The target is the bacterial chemotaxis histidine kinase CheA, of which the sequence used here may be a single domain. Its binding site is largely helical, with exposed hydrophobic side chains bordered by charged ones. All structures and binding changes described here are computational predictions rather than observations.

Target sequence: MTNENIKIIFAEDDDLTREMYSVKFHIDGFDIVSVRSGKEALKSIENRIPDVIVSDIVMPDGDGLFLLEKVKDKSETKKIPFIVLTNLFSDEDKKEALALGADEYLVKADTTPKNLVEKVKNIIKNK

Starting minibinder, 92 residues: DEEEEEESDANLTVEEMEAKMEREYSKLAKLFENMLESDDEEEVEIISKRLARLAIRKLRRRKLSPRFRRRMLRKVRKLKRDFLRKLRRKRQ

Structure prediction before any mutation:
């Protein structure tokens, strides 16, 4: 049970999508906090530093690029692995996120809940 | 402190809310179709049950005509049942 102390912030504004991915993390024993916006994610990070952040880009009240910039601006949080999980699949969007410091860029259409959890495990292992 | 999941919904007419619930049903159906392609049948069974439960809770909480609510609840329950049947057949 290597997952029980691993803390994840998952930011996604769509209720069904958020539940779908969050349930898999919960089944696998992660300490997951799911939020609906970049601002909610920042508030959660301030309360507890997570081991990984997973965020959509398109969200109200602080989108995922806003969150990414805020996380990478501070020494306390800039080393936290940041995975983008989004419906945006253009090379331009991907290049922008990576340039801002995202560690992974995943497209939802290509990423099952199982796939996402495996990516999180791998990024934590390589930390 | 009183965060409503549906703050933007406070001013919707019944008709507008019903249109929104139709769109949410379509999204649920698409998620279920995508899950049939998964290799992990036990986990998608759990996930599908949780998504159906969430959808049912939303239909019960919203201001909807009784006829529309009954129809949509039947559709979600049928969707769940049909998905679980398909998942079991894939396993065999």
């Amino acid at each position: 049970m290597t997952n029980e102390n691993i803390k994840i912030i998952f930011a996604e504004d769509d209720d069904l999508t958020r539940e779908m991915y969050s349930v898999k993390f919960h089944i696998d024993g992660f300490d997951i906090v799911s939020v609906r916006s970049g601002k909610e994610a920042l508030k959660s990070i301030e309360n507890r530093i997570p081991d990984v952040i997973v965020s959509d880009i398109v969200m109200p009240d602080g989108d995922g690029l806003f969150l990414l910039e805020k996380v990478k601006d501070k020494s306390e949080t800039k080393k936290i692995p940041f995975i983008v999980l989004t419906n945006l699949f253009s090379d331009e969007d991907k290049k922008e996120a990576l340039a801002l410091g995202a560690d992974e860029y995943l497209v939802k259409a290509d990423t099952t809940p199982k796939n996402l959890v495996e990516k999180v495990k791998n990024i934590i292992k390589n930390k | 402190d009183e965060e409503e999941e549906e703050e933007s919904d406070a001013n919707l007419t019944v008709e507008e809310m019903e249109a929104k619930m139709e769109r949410e049903y379509s999204k649920l159906a698409k998620l279920f179709e995508n899950m049939l392609e998964s290799d992990d049948e036990e986990e998608v069974e759990i996930i599908s049950k949780r998504l159906a439960r969430l959808a049912i809770r939303k239909l019960r909480r919203r201001k909807l005509s009784p006829r529309f609510r009954r129809r949509m609840l039947r559709k979600v329950r049928k969707l769940k049942r049909d998905f679980l049947r398909k998942l079991r057949r894939k396993r065999q």

Initially, binder L28 and L31 of helix 2 and I47, L51 and L54 of helix 3 cover a patch around target L16, M20 and V23. Binder K27, E43, R50 and K58 form salt bridges with target D14, K24, E19 and D15, respectively. Each mutant is made from, and compared with, the best design so far, called the parent.

The first mutant models N to I at position 34, which appears to enhance binding greatly. The asparagine, in helix 2, has no lasting contact with the target, whereas isoleucine rests against target A109 and T112. Both offer methyl groups, so the gain plausibly comes from burying more nonpolar surface. Binder L31 also gains contact with target T17, and binder M35 with target M20. This mutant becomes the parent.

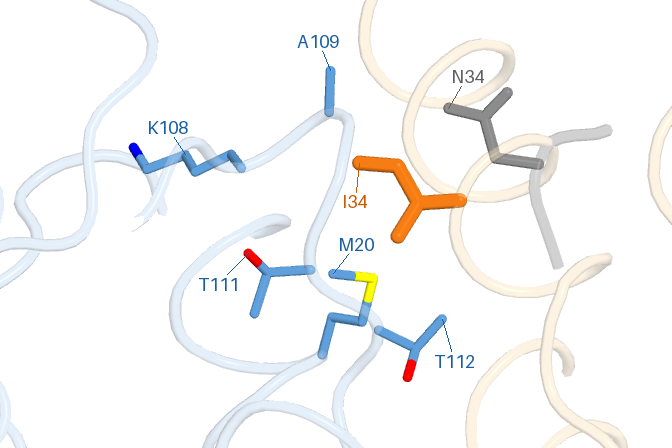
N to I at position 34, with the old side chain in gray, the new one in orange and target residues, including A109 and T112, in blue. Here and below, any dashes link polar atoms that lie close in one sampled model; only those that persist from model to model count as bonds in the text.

For E to R at position 37 with S to D at position 38, predicted binding improves relative to the parent. Both original residues only graze the target. R37, in helix 2, hydrogen-bonds to the backbone of target A109. D38, in the following loop, lies along target T112, P113 and K114, hydrogen-bonding to T112 and the K114 backbone. A carboxylate suits the exposed amides at the start of a helix such as this, although the edits' contributions cannot be separated here. Both are carried forward.

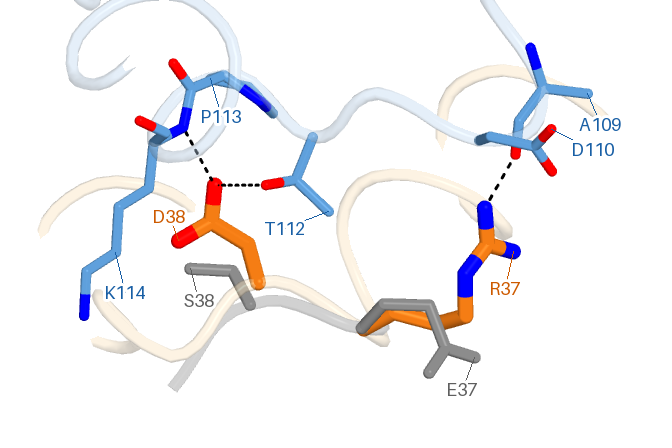
E to R at position 37 and S to D at position 38, with target A109, T112, P113 and K114.

Setting E to F at position 24 with I to V at position 46 against the parent gives a predicted tie. F24, in helix 2, meets target L16 more fully than glutamate does, while position 46, in helix 3, only skims target I27 either way. Binder L54 loses contact with target D15 and L16, which may offset the new packing. Neither edit is kept.

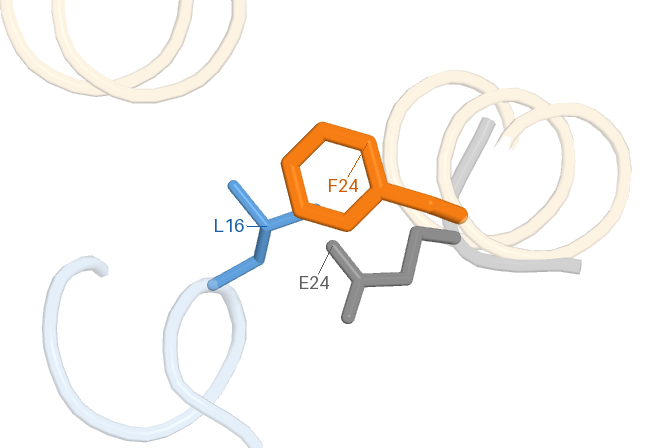
E to F at position 24, beside target L16.

The binder with D to R at position 38 is predicted to underperform the parent by a wide margin. Arginine still touches target T112 but loses the hydrogen bonds and the fit against P113 and K114. Binder D39 and D40 also lose salt bridges to target K114 and K24, respectively. A long, positive side chain probably cannot replace a compact hydrogen-bond acceptor among these lysines, and D38 stays.

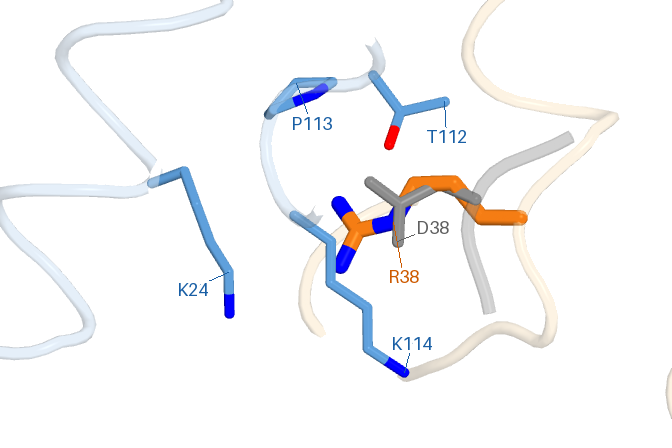
D to R at position 38, with target K24, T112, P113 and K114.

Modeled next are E to A at position 5 and I to V at position 47, which together appear to impair binding. A5 removes a helix 1 charge from beside the like-charged target D15. V47, in helix 3, retains target M20 and V23 but no longer reaches K24, and binder D38 loses its hydrogen bond to target T112. Looser packing by the smaller valine is a possible cause, but neither edit is tested alone. Both are dropped.

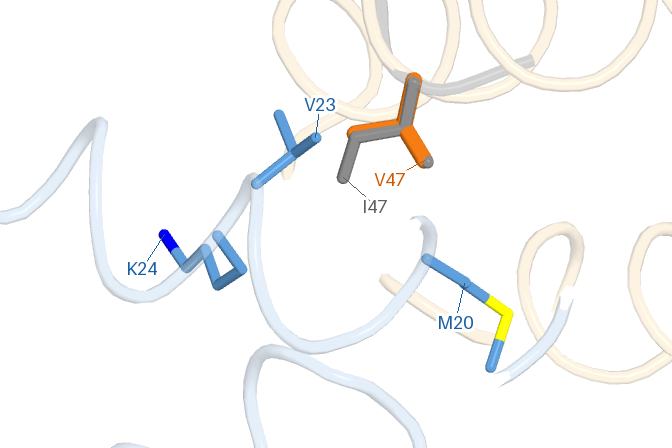
I to V at position 47, with target M20, V23 and K24.

With E to H at position 24, computed binding is essentially unchanged from the parent. Like phenylalanine, histidine settles against target L16, which glutamate only brushes. Extra ring contact with this leucine seems to be worth little, and the parent stands.

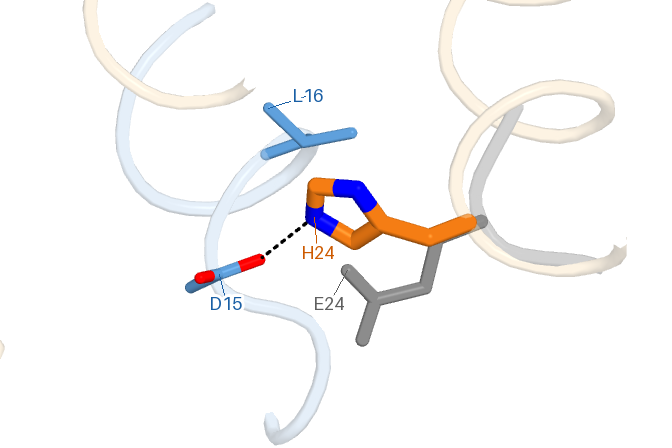
E to H at position 24, with target D15 and L16.

Between E to A at position 4 and the parent, the prediction is a draw. Alanine gives up a salt bridge from helix 1 to target R36, but also removes a negative charge near target E40. These effects may cancel, or both may be small. The edit is not retained.

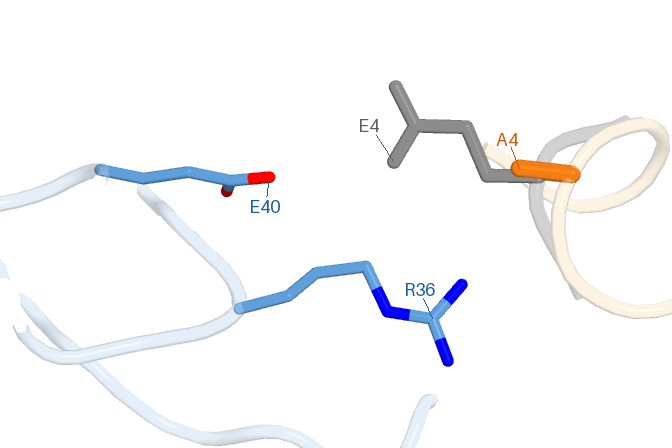
E to A at position 4, with target R36 and E40.

The mutant with E to Q at position 5 is expected to match the parent. Glutamine lies against target D15 without the like charge of glutamate, suggesting that this repulsion costs little. The parent keeps E5.

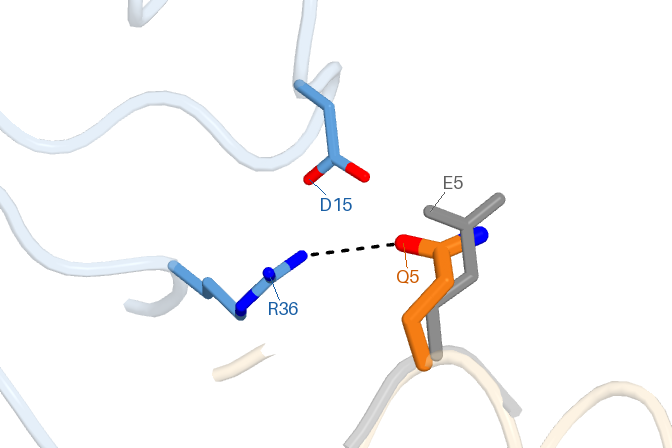
E to Q at position 5, with target D15 and R36.

When D to S at position 1 and K to E at position 30 are modeled, binding appears unaffected. The binder's N-terminal residue loses its backbone hydrogen bond to target R36, and position 30, in helix 2, goes from no persistent contact to a glancing one with target N87. The salt bridge from binder K27 to target D14 also disappears, so neither lost interaction seems essential. The edits are set aside.

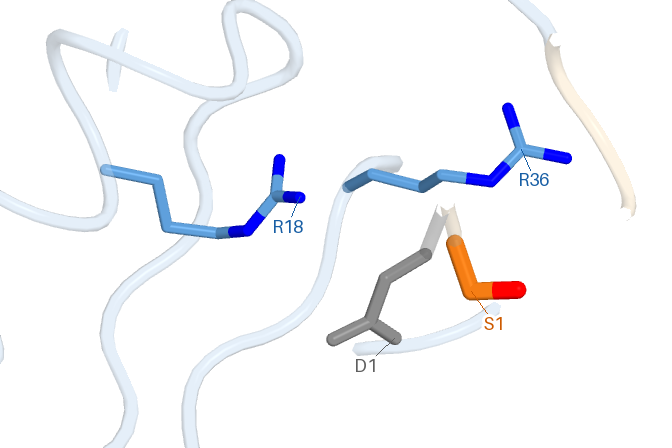
D to S at position 1, with target R18 and R36.

For M to Q at position 35 with R to A at position 50, predicted binding deteriorates sharply. In the parent, M35 of helix 2 contacts target M20 and P113, while R50 of helix 3 pairs with target E19 and leans on V23. The rejected mutant cannot be placed reliably on the target, so its contacts are unknown. A polar amide in a hydrophobic spot, the missing arginine, or both could be responsible.

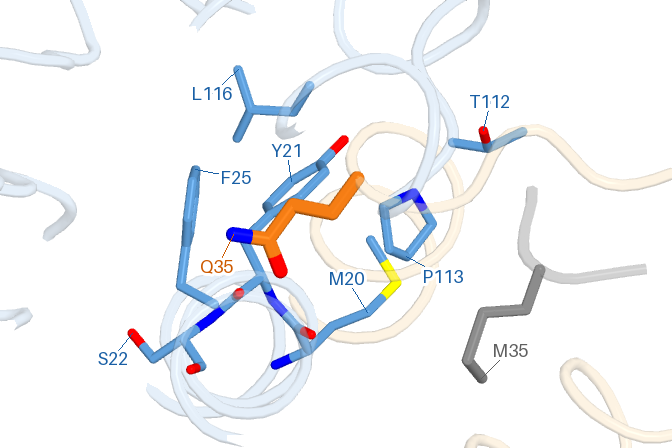
M to Q at position 35, superimposed on the parent's pose, with target residues including M20, T112 and P113.

Comparing K to N at position 27 plus D to R at position 38 with the parent gives the parent a large predicted advantage. N27, in helix 2, trades the salt bridge with target D14 for hydrogen bonds to D14 and T17. R38 again retains only contact with target T112. Since that edit alone causes a large predicted loss, it probably suffices to explain this one. Neither edit is adopted.

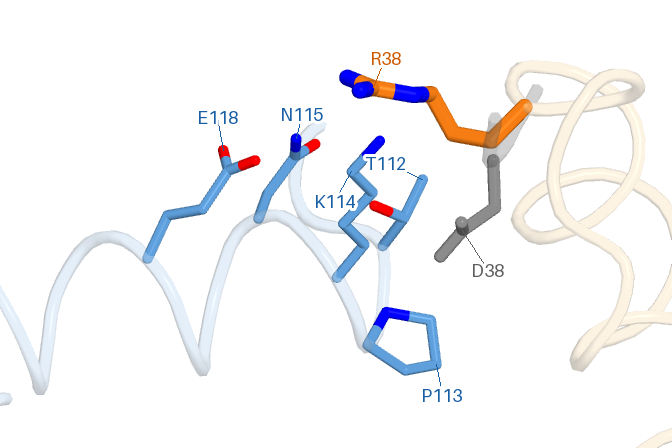
D to R at position 38, with target T112, P113, K114, N115 and E118.

The binder with E to D at position 5, L to V at position 28 and D to I at position 38 is computed to fall far short of the parent. D5 gains a salt bridge to target R36, and V28 preserves contact with target L16. I38 touches target T112 and P113, but its side chain cannot hydrogen-bond, and binder M35 loses target M20 and P113. The result is consistent with a need for aspartate at position 38, though the other edits may contribute. All are discarded.

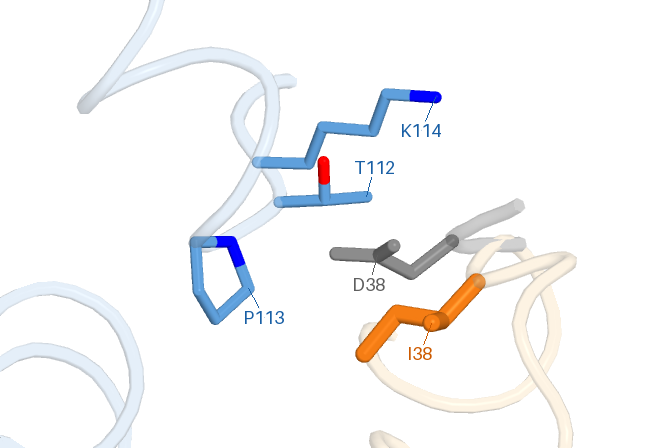
D to I at position 38, with target T112, P113 and K114.

Modeling E to K at position 43 with L to F at position 54, both in helix 3, appears to leave binding as it is. Glutamate pairs with target K24 while lying near the like-charged D28. Lysine reverses this arrangement, plausibly an even exchange. F54 touches target D15 and L16 just as leucine does, and the parent is retained.

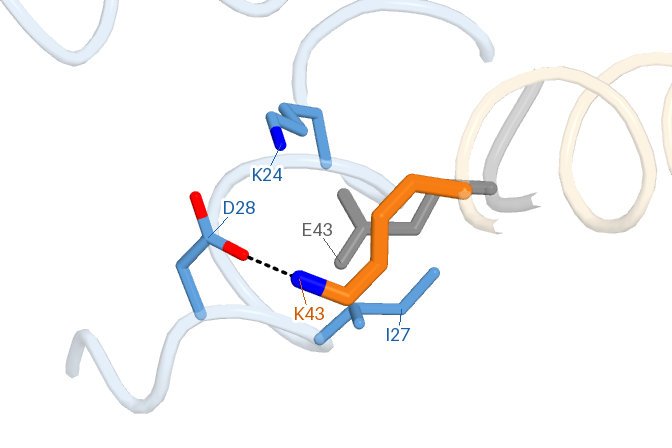
E to K at position 43, with target K24, I27 and D28.

With S to E at position 8, E to K at position 24 and E to D at position 43, predicted binding improves over the parent. In helix 1, E8 forms a salt bridge with target R36 where serine has no stable contact. Binder K24 pairs with target D14 and D15, while D43 keeps the contacts of glutamate with target K24 and I27. The new charge pairs are the likeliest explanation, although no edit is isolated. This mutant becomes the parent.

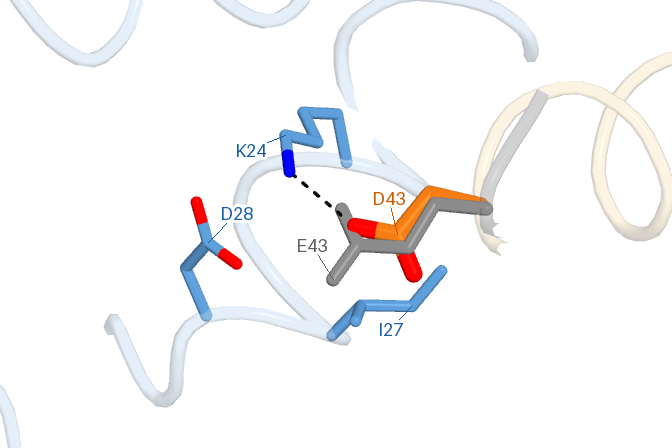
E to D at position 43, with target K24, I27 and D28.

Against a mutant with E to D at position 4, D to N at position 38 and L to I at position 51, the parent holds the predicted advantage. D4 loses the salt bridge to target R36, and I51, in helix 3, keeps target E19 and M20 but loses L16. N38 touches only target T112, without the former hydrogen bonds. As asparagine resembles aspartate in shape, charge may matter here, but the loss could be shared among the edits. None is kept.

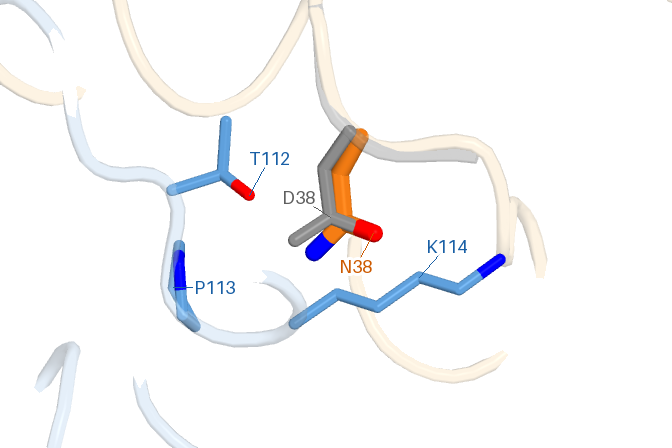
D to N at position 38, with target T112, P113 and K114.

The binder with K to Q at position 27 and L to I at position 51 is predicted to be on a par with the parent. Q27 exchanges the salt bridge to target D14 for a hydrogen bond to T17, and I51 keeps target E19 while losing L16 and M20. The contacts do not explain why this reduced packing is tolerated, but the result suggests that I51 is not the main liability in the preceding mutant. The parent remains.

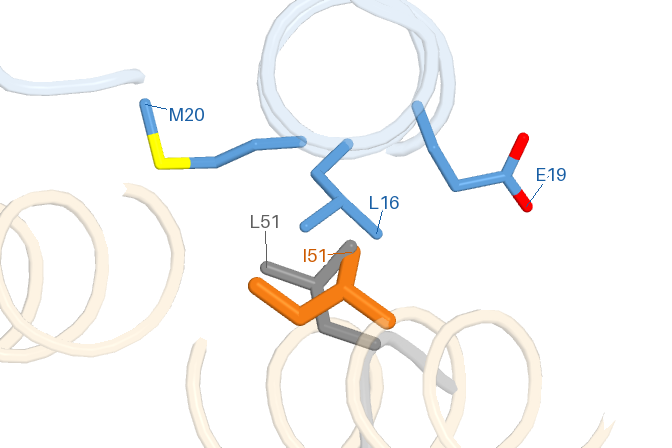
L to I at position 51, with target L16, E19 and M20.

Modeled together, L to T at position 28 and I to W at position 34 appear to impair binding severely. T28 scarcely reaches target L16, while W34 loses target T112 and only grazes A109. The binder shifts, bringing its F32 onto target L16 and M20 and breaking the salt bridges from its E4 and E8 to target R36. Tryptophan may be too bulky for its spot, or threonine too polar for target L16. Both edits are rejected.

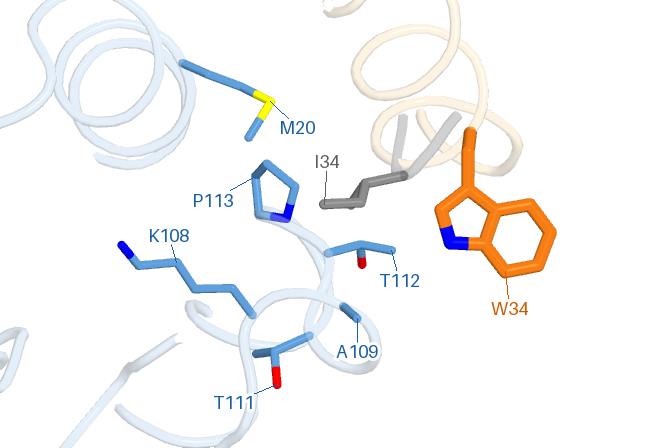
I to W at position 34, with target residues including M20, A109 and T112.

The best design overall carries E8, K24, I34, R37, D38 and D43. It is predicted to bind far better than the starting design, and its interface is modeled with confidence.

Final sequence: DEEEEEEEDANLTVEEMEAKMERKYSKLAKLFEIMLRDDDEEDVEIISKRLARLAIRKLRRRKLSPRFRRRMLRKVRKLKRDFLRKLRRKRQ

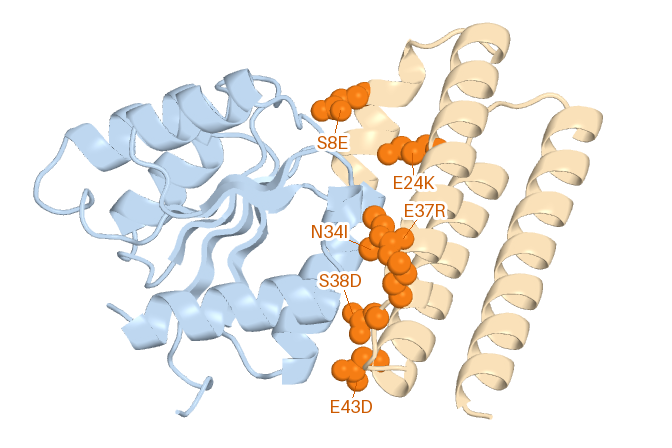
The final complex, with the target in pale blue, the binder in pale orange and side chains that differ from the start as orange spheres.

The predictions favor a binder that covers target L16, M20 and V23 with nonpolar side chains, here L28, L31, M35, I47 and L51, and extends this cover to target A109 and T112 with a medium-sized aliphatic residue at position 34. They also favor aspartate at position 38, hydrogen-bonded to target T112 and the K114 backbone. Positions 34 and 38 have the clearest support, from single edits. Combined edits support arginine at position 37 and complementary charges at the rim: an acid at position 8 for target R36, and a base at position 24 for target D14 and D15.

The predictions argue most consistently against replacing binder D38. Less certainly, they disfavor a bulky ring at position 34, polar residues at positions 28 and 35, and shorter side chains at positions 47 and 50. Adding a ring at position 24, or simply neutralizing position 4 or 5, brings no predicted benefit.